The target is a response regulator receiver protein from Katanobacteria.

Target sequence: MTKKCILIIEDEPDILMLYKEFLAGAGFDVTTATNGEEGLTKIQEKKYDLILMDVMMPKVDGLGVLQTLKDAGKKIPTIVMLSNLSHDEAVKEALALGAKDYVIKSEVNPDQLLEKIKKYLD

Starting binder: QNREEIKELRQRLRIIKYFGKALLPIVPRKKKKALIKKLKKALRRILRRVRRLKEELGEEPDEEDEEFEELLEELDEEEEEEEEEERRRR

Folding the sequences together gives this model.
Amino acid sequence: MTKKCILIIEDEPDILMLYKEFLAGAGFDVTTATNGEEGLTKIQEKKYDLILMDVMMPKVDGLGVLQTLKDAGKKIPTIVMLSNLSHDEAVKEALALGAKDYVIKSEVNPDQLLEKIKKYLD
Amino acid sequence: QNREEIKELRQRLRIIKYFGKALLPIVPRKKKKALIKKLKKALRRILRRVRRLKEELGEEPDEEDEEFEELLEELDEEEEEEEEEERRRR
């Protein structure tokens, strides 16, 4: 039985800890990054089945990660945005850059988040 | 500004509440006390900041603020229960 591998890119330590513990408890192999620069490094080192990524982060933000991956010319991995930033321009830009979905963190409970994650993992 | 910051901080509080409540019953017993302490620390820090920002705006605590304070009380009670359980095992 092979666990699915999830990368979570989130700069708030308390929020990152909660997501990691929840998803690990749900049976996923969870790796974390605290900013976009660290996230990009980890994406280059390993293939993940799903990446959950915030937009608002220091150093390289989530849109910057997506842009960097697009500019590299490689296939964009499966990325779902998980962010409180909800205005239409950010959502549209993330999707145009190749994100699979955009989820508002404060509007989903744990069961809803798990449901969305399973949708993209097949 | 202060209203935008309050909104952002409230979003963090909601996430901590939802995921904290979901995690506590399912984490291994070894981790439960440490998790309770982390949740309390995060909630106290954020609620203190929200309180200060509301005072600057002349606003009173609302029902949601009270719900977060109640969560802190629940976590205090759970921590005491975990400490009693540890004593009984010894």
């Amino acid at each position: 039985m092979t666990k699915k591998c999830i990368l979570i890119i989130e700069d708030e330590p308390d929020i990152l800890m909660l997501y990691k513990e929840f998803l690990a408890g749900a049976g996923f192999d969870v790796t974390t990054a605290t900013n976009g620069e660290e996230g990009l490094t980890k994406i280059q080192e390993k293939k993940y089945d799903l990446i959950l990524m915030d937009v608002m982060m220091p150093k390289v933000d989530g849109l910057g990660v997506l842009q960097t991956l697009k500019d590299a010319g490689k296939k964009i991995p499966t990325i779902v945005m998980l962010s409180n930033l909800s205005h239409d321009e950010a959502v549209k830009e993330a999707l145009a850059l190749g994100a699979k979905d955009y989820v508002i963190k404060s509007e989903v409970n744990p069961d809803q988040l798990l449901e969305k994650i399973k949708k993209y993992l097949d | 500004q202060n209203r935008e910051e309050i909104k952002e901080l409230r979003q963090r509080l909601r996430i901590i509440k939802y995921f904290g409540k979901a995690l506590l019953p399912i984490v291994p017993r070894k981790k439960k006390k440490a998790l309770i302490k982390k949740l309390k620390k995060a909630l106290r820090r954020i609620l203190r900041r929200v309180r200060r920002l509301k005072e600057e705006l002349g606003e009173e605590p609302d029902e949601e603020d009270e719900e977060f304070e109640e969560l802190l009380e629940e976590l205090d009670e759970e921590e005491e229960e975990e400490e009693e359980e540890e004593r009984r095992r010894r």

All structures and binding outcomes here are computed predictions, not experimental measurements.

## Step 1

Is a binder with tyrosine in place of Phe19, phenylalanine in place of Ala22 and tyrosine in place of Lys31 predicted to be stronger or weaker than the starting design? Weaker, so the starting design remains the incumbent, the best so far.

The new tyrosine at 19 keeps most of the old packing but loses target Asn109. The ring at 22 adds contact with target Phe22, while position 31 loses its salt bridge to target Glu21. No replacement can be blamed individually.

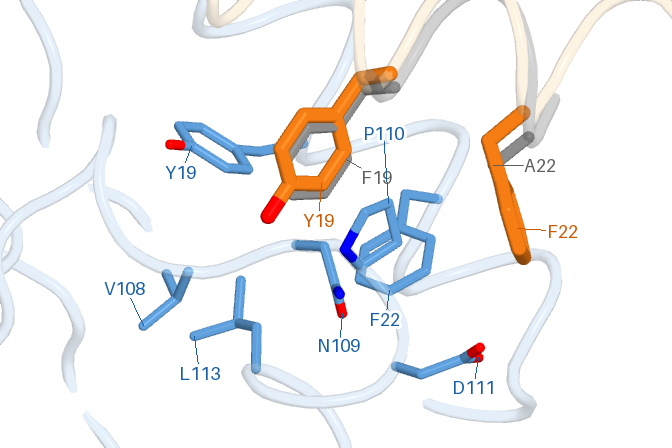
Tyrosine at binder position 19 and phenylalanine at 22 near target Tyr19, Phe22 and Pro110, with old side chains gray, new ones orange and target residues blue. The close-ups each come from a single predicted structure, whose polar contacts are dashed; the discussion ignores those that don't recur across predictions.

## Step 2

Does methionine in place of the binder's Arg12 hurt predicted binding? No, it is essentially unchanged, and the incumbent stays.

Methionine still packs against target Glu12 but cannot form arginine's salt bridge, suggesting that this charge pair contributes little.

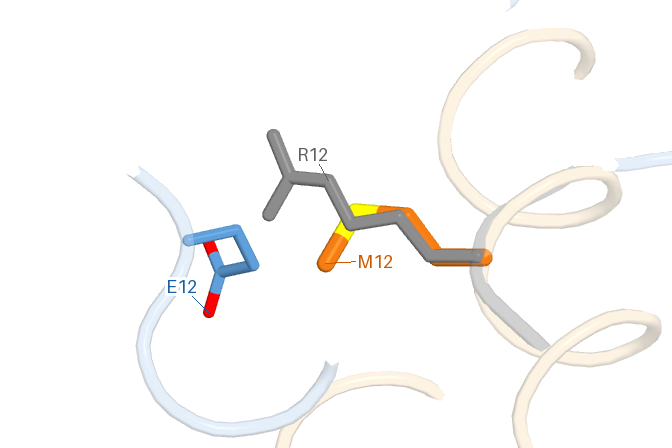
Methionine replacing binder Arg12, beside target Glu12.

## Step 3

Would arginine in place of the binder's Lys38 be preferred for engaging the target? Yes, it is predicted to bind better and becomes the incumbent.

Lysine, on the second helix, only packs against target Met17. Arginine keeps that contact and adds a salt bridge to target Asp14 and a hydrogen bond to the backbone of target Pro13. Its broad guanidinium group can serve several partners at once, which plausibly explains the gain.

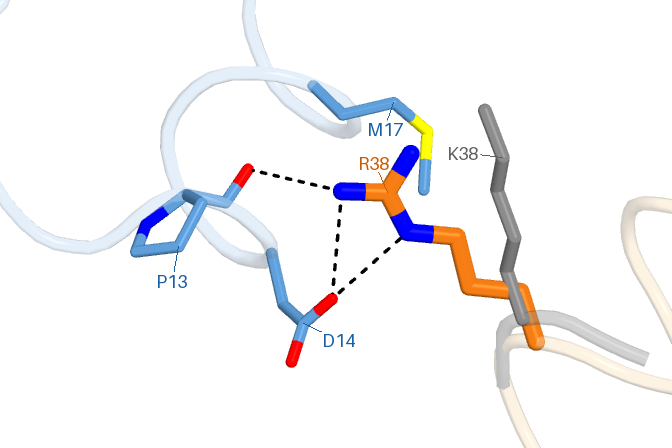
Arginine replacing binder Lys38, with target Pro13, Asp14 and Met17.

## Step 4

Should we expect a boost in binding from glutamate in place of the binder's Tyr18, histidine in place of Phe19 and phenylalanine in place of Leu23? No, expect a steep decline. The incumbent stays.

The variant cannot be placed reliably on the target. In the incumbent, these first-helix residues cover a largely hydrophobic patch including target Leu18, Phe22 and Pro110. Added polarity or bulk may suit it poorly, but the effects cannot be separated.

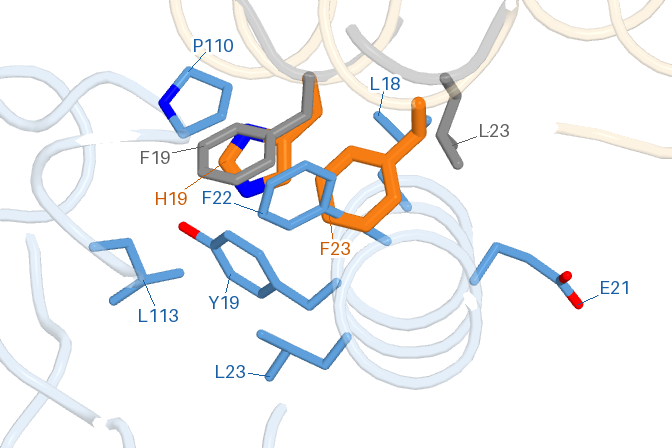
Histidine at binder position 19 and phenylalanine at 23, laid onto the earlier design's pose near target Leu18, Phe22 and Pro110.

## Step 5

With Arg38 now present, does methionine in place of the binder's Arg12 push predicted affinity up or down? Neither, it seems, so the incumbent stands.

Here arginine packs against target Glu12 and Ile15, without a salt bridge. Methionine retains only the Glu12 contact, at no apparent cost.

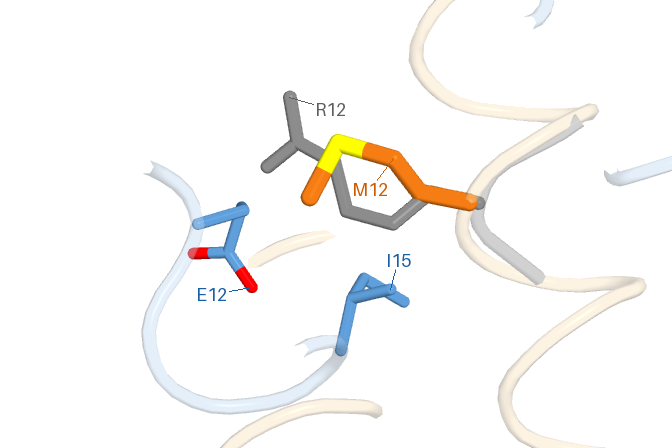
Methionine replacing binder Arg12, near target Glu12 and Ile15.

## Step 6

Before ordering a binder with phenylalanine in place of Ile15, phenylalanine in place of Ala22 and glutamine in place of Arg38, should we expect harm to binding? Yes, predicted binding suffers badly, and the incumbent stays.

No dependable bound arrangement emerges. In the incumbent, Ile15 sits against target Ile15, Tyr19, Lys105 and Ser106, and Ala22 against target Phe22 and Pro110. Rings might crowd either site, and neutral glutamine cannot reproduce the salt bridge to target Asp14.

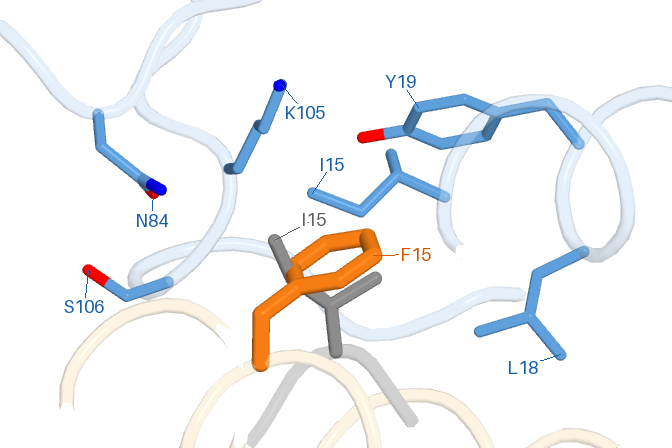
Phenylalanine replacing binder Ile15, among target Ile15, Tyr19, Lys105 and Ser106.

## Step 7

Is a binder with leucine in place of Phe19, phenylalanine in place of Arg38 and asparagine in place of Arg45 predicted to be stronger or weaker? Neither: it is about on par, and the incumbent remains.

Leucine keeps target Leu18, Tyr19 and Pro110 but loses Phe22, Asn109 and Leu113. Both arginine salt bridges to target Asp14 disappear, and binder Leu35 leaves target Met17. The ring at 38 packs against target Asp14, Met17 and Leu18, perhaps offsetting these losses.

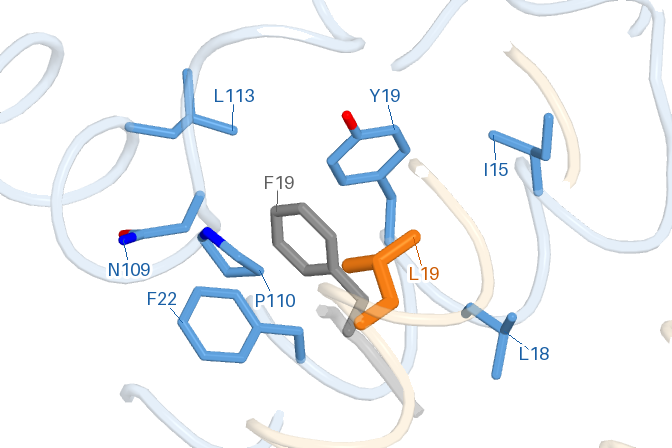
Leucine replacing binder Phe19, near target Leu18, Tyr19, Phe22 and Pro110.

## Step 8

Do leucine in place of the binder's Ile16, lysine in place of Ala42 and tyrosine in place of Arg45 hurt predicted binding? Yes, severely. The incumbent is kept.

Position 16 goes from packing against target Leu18 to grazing it, and position 45 loses its salt bridge to target Asp14. Lysine pairs with target Glu12 and Asp14, where alanine only brushed Asp14. New salt bridges evidently do not guarantee improvement, though the cause of the drop is unresolved.

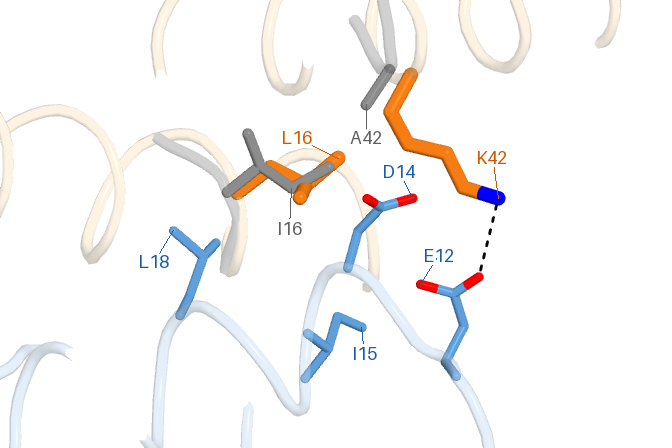
Lysine at binder position 42 and leucine at 16, with target Glu12, Asp14 and Leu18.

## Step 9

Would arginine in place of the binder's Lys31 be preferred for engaging the target? No, neither is predicted to bind better, so lysine stays.

Both positive side chains form a salt bridge with target Glu21, and arginine finds no additional partner here.

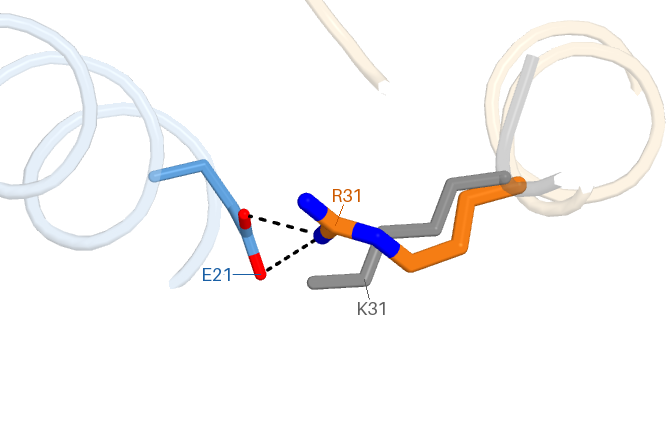
Arginine replacing binder Lys31, beside target Glu21.

## Step 10

Should we expect proline in place of the binder's Arg38 to boost binding? No, expect a large decline. The incumbent holds.

Arginine's contacts with target Pro13, Asp14 and Met17 all vanish. Binder Leu35 shifts from target Met17 to Glu21, and binder Ile15 loses target Ser106. Proline lacks the backbone hydrogen that a helix needs, so it probably distorts the second helix too.

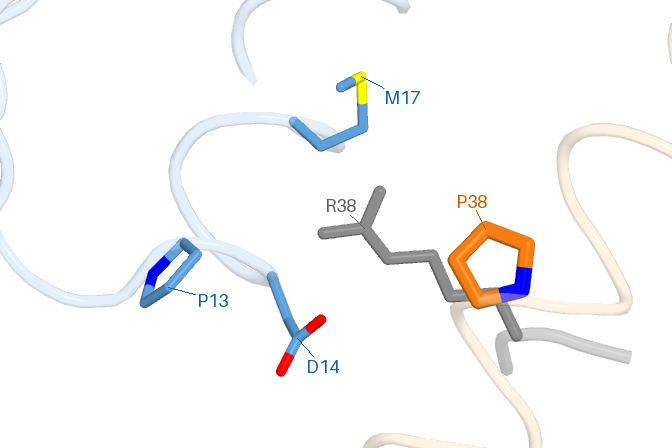
Proline replacing binder Arg38, near target Pro13, Asp14 and Met17.

## Step 11

Does proline in place of the binder's Lys31 push predicted affinity up or down? Down, leaving the incumbent in place.

The salt bridge to target Glu21 is lost with nothing in return. Proline may also strain the helix, so the missing charge need not be the cause.

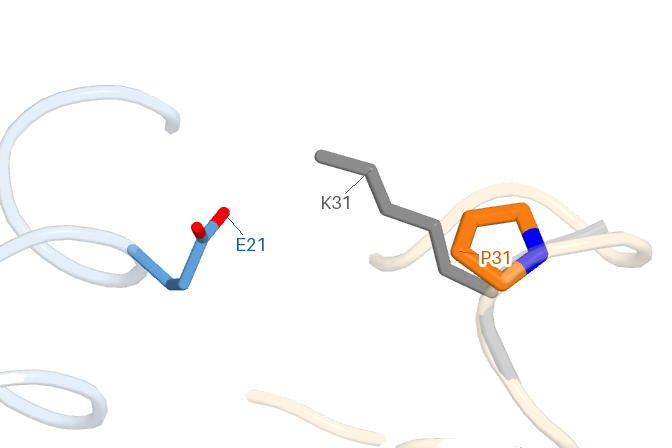
Proline replacing binder Lys31, near target Glu21.

## Step 12

Before ordering a binder with valine in place of Ile15, glutamine in place of Tyr18 and isoleucine in place of Val50, should we expect harm to binding? No, the combination is predicted to help, and it becomes the incumbent.

The smaller valine keeps target Ile15, Tyr19 and Lys105 but releases Ser106. Glutamine only skims the target around Pro110, where tyrosine packed, and position 50 makes no lasting contact either way. Binder Ile16 gains target Ile15, while binder Lys31 loses its salt bridge. The first helix may seat more comfortably, but no single replacement can take the credit.

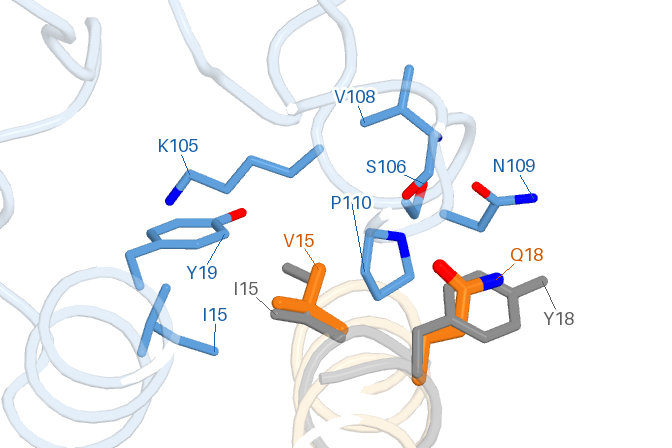
Valine at binder position 15 and glutamine at 18, with target Ile15, Tyr19, Lys105 and Pro110.

## Step 13

Is a binder with leucine in place of Ala22 predicted to be stronger or weaker? Much weaker, so alanine stays.

Alanine rests against target Pro110, whereas the leucine variant has no trustworthy docked position. There is probably little room for more than a methyl group, consistent with the setbacks that included phenylalanine here.

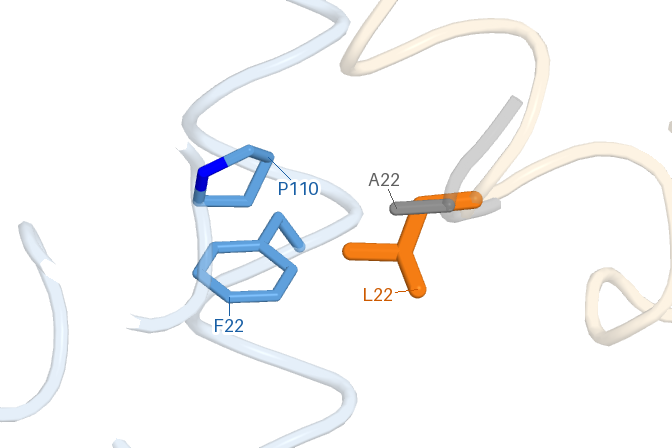
Leucine replacing binder Ala22, near target Phe22 and Pro110.

## Step 14

Does phenylalanine in place of the binder's Val15 hurt predicted binding? Yes, greatly, and valine is retained.

The ring still meets target Ile15 and Tyr19 but trades Lys105 for Leu18. Since isoleucine and valine are both accommodated, this site seems to suit a compact, branched side chain.

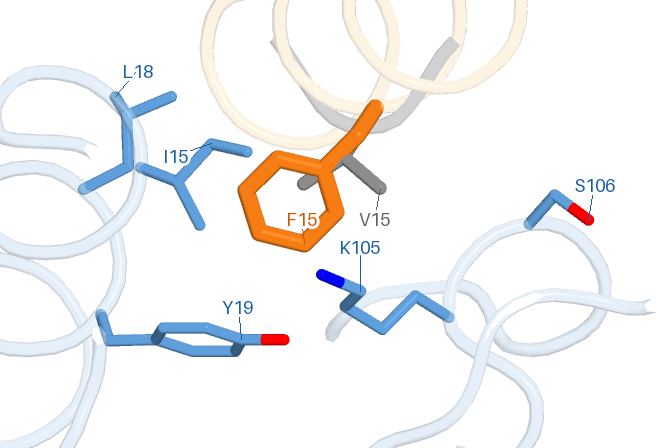
Phenylalanine replacing binder Val15, among target Ile15, Leu18, Tyr19 and Lys105.

## Step 15

Would serine in place of the binder's Lys30 be preferred for engaging the target? No, predicted binding is about equal, and the incumbent stays.

Neither side chain touches the target consistently, which probably explains the indifference.

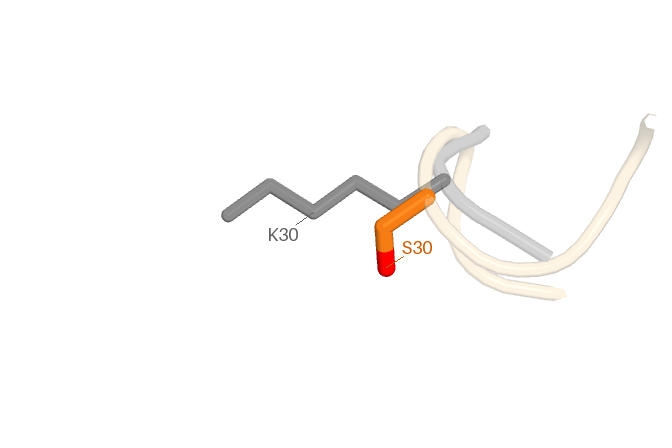
Serine replacing binder Lys30, with no target residue close enough to draw.

## Step 16

Should we expect a boost in binding from leucine in place of the binder's Ala22, arginine in place of Lys31 and aspartate in place of Leu72? No, expect a sharp fall. The incumbent remains.

The modelled placement is again unreliable. In the incumbent, Ala22 meets target Pro110, Lys31 hardly reaches target Glu21, and third-helix Leu72 has no stable target contact. Leucine at 22 is the likeliest cause, since it produces a similar fall alone.

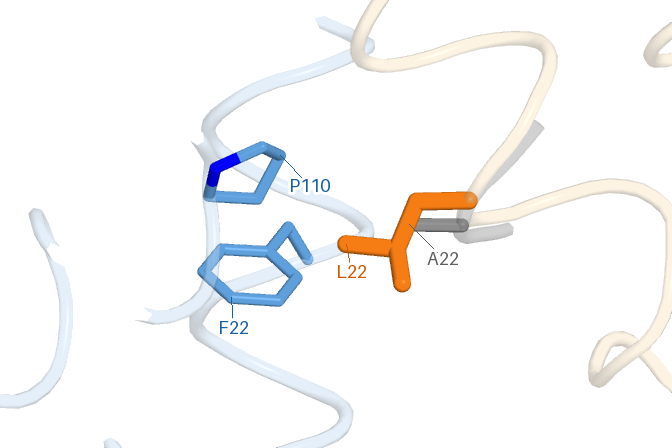
Leucine at binder position 22, beside target Phe22 and Pro110.

## What the target wants

The best design comes from step 12 and carries Val15, Gln18, Arg38 and Ile50. It is predicted to bind far better than the start, with a confidently modelled interface.

Final binder: QNREEIKELRQRLRVIKQFGKALLPIVPRKKKKALIKRLKKALRRILRRIRRLKEELGEEPDEEDEEFEELLEELDEEEEEEEEEERRRR

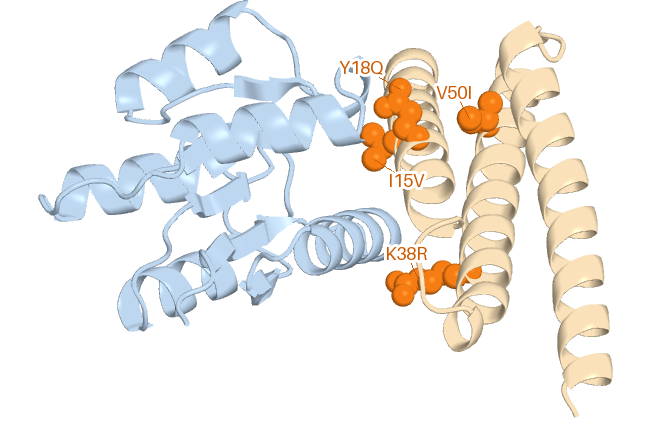
The final complex, with the target pale blue, the binder pale orange and side chains that differ from the start as orange spheres.

On the binder's first helix, the predictions favor a closely fitted hydrophobic face: valine or isoleucine at 15 against target Ile15, Tyr19 and Lys105, and small alanine at 22 against target Pro110. Binder Phe19 spans the patch from target Leu18 to Leu113, flanked by binder Ile16 and Leu23, though these positions are changed only in combinations.

On the second helix, they favor arginine over lysine at 38, reaching target Pro13, Asp14 and Met17; phenylalanine there is tolerated in one combination. Binder Leu35 and Leu39 add packing against target Met17 and Leu18. The salt bridges from binder positions 12, 31 and 45 appear less essential.

The predictions argue against an aromatic ring at binder position 15, bulk at 22, and proline at 31 or 38.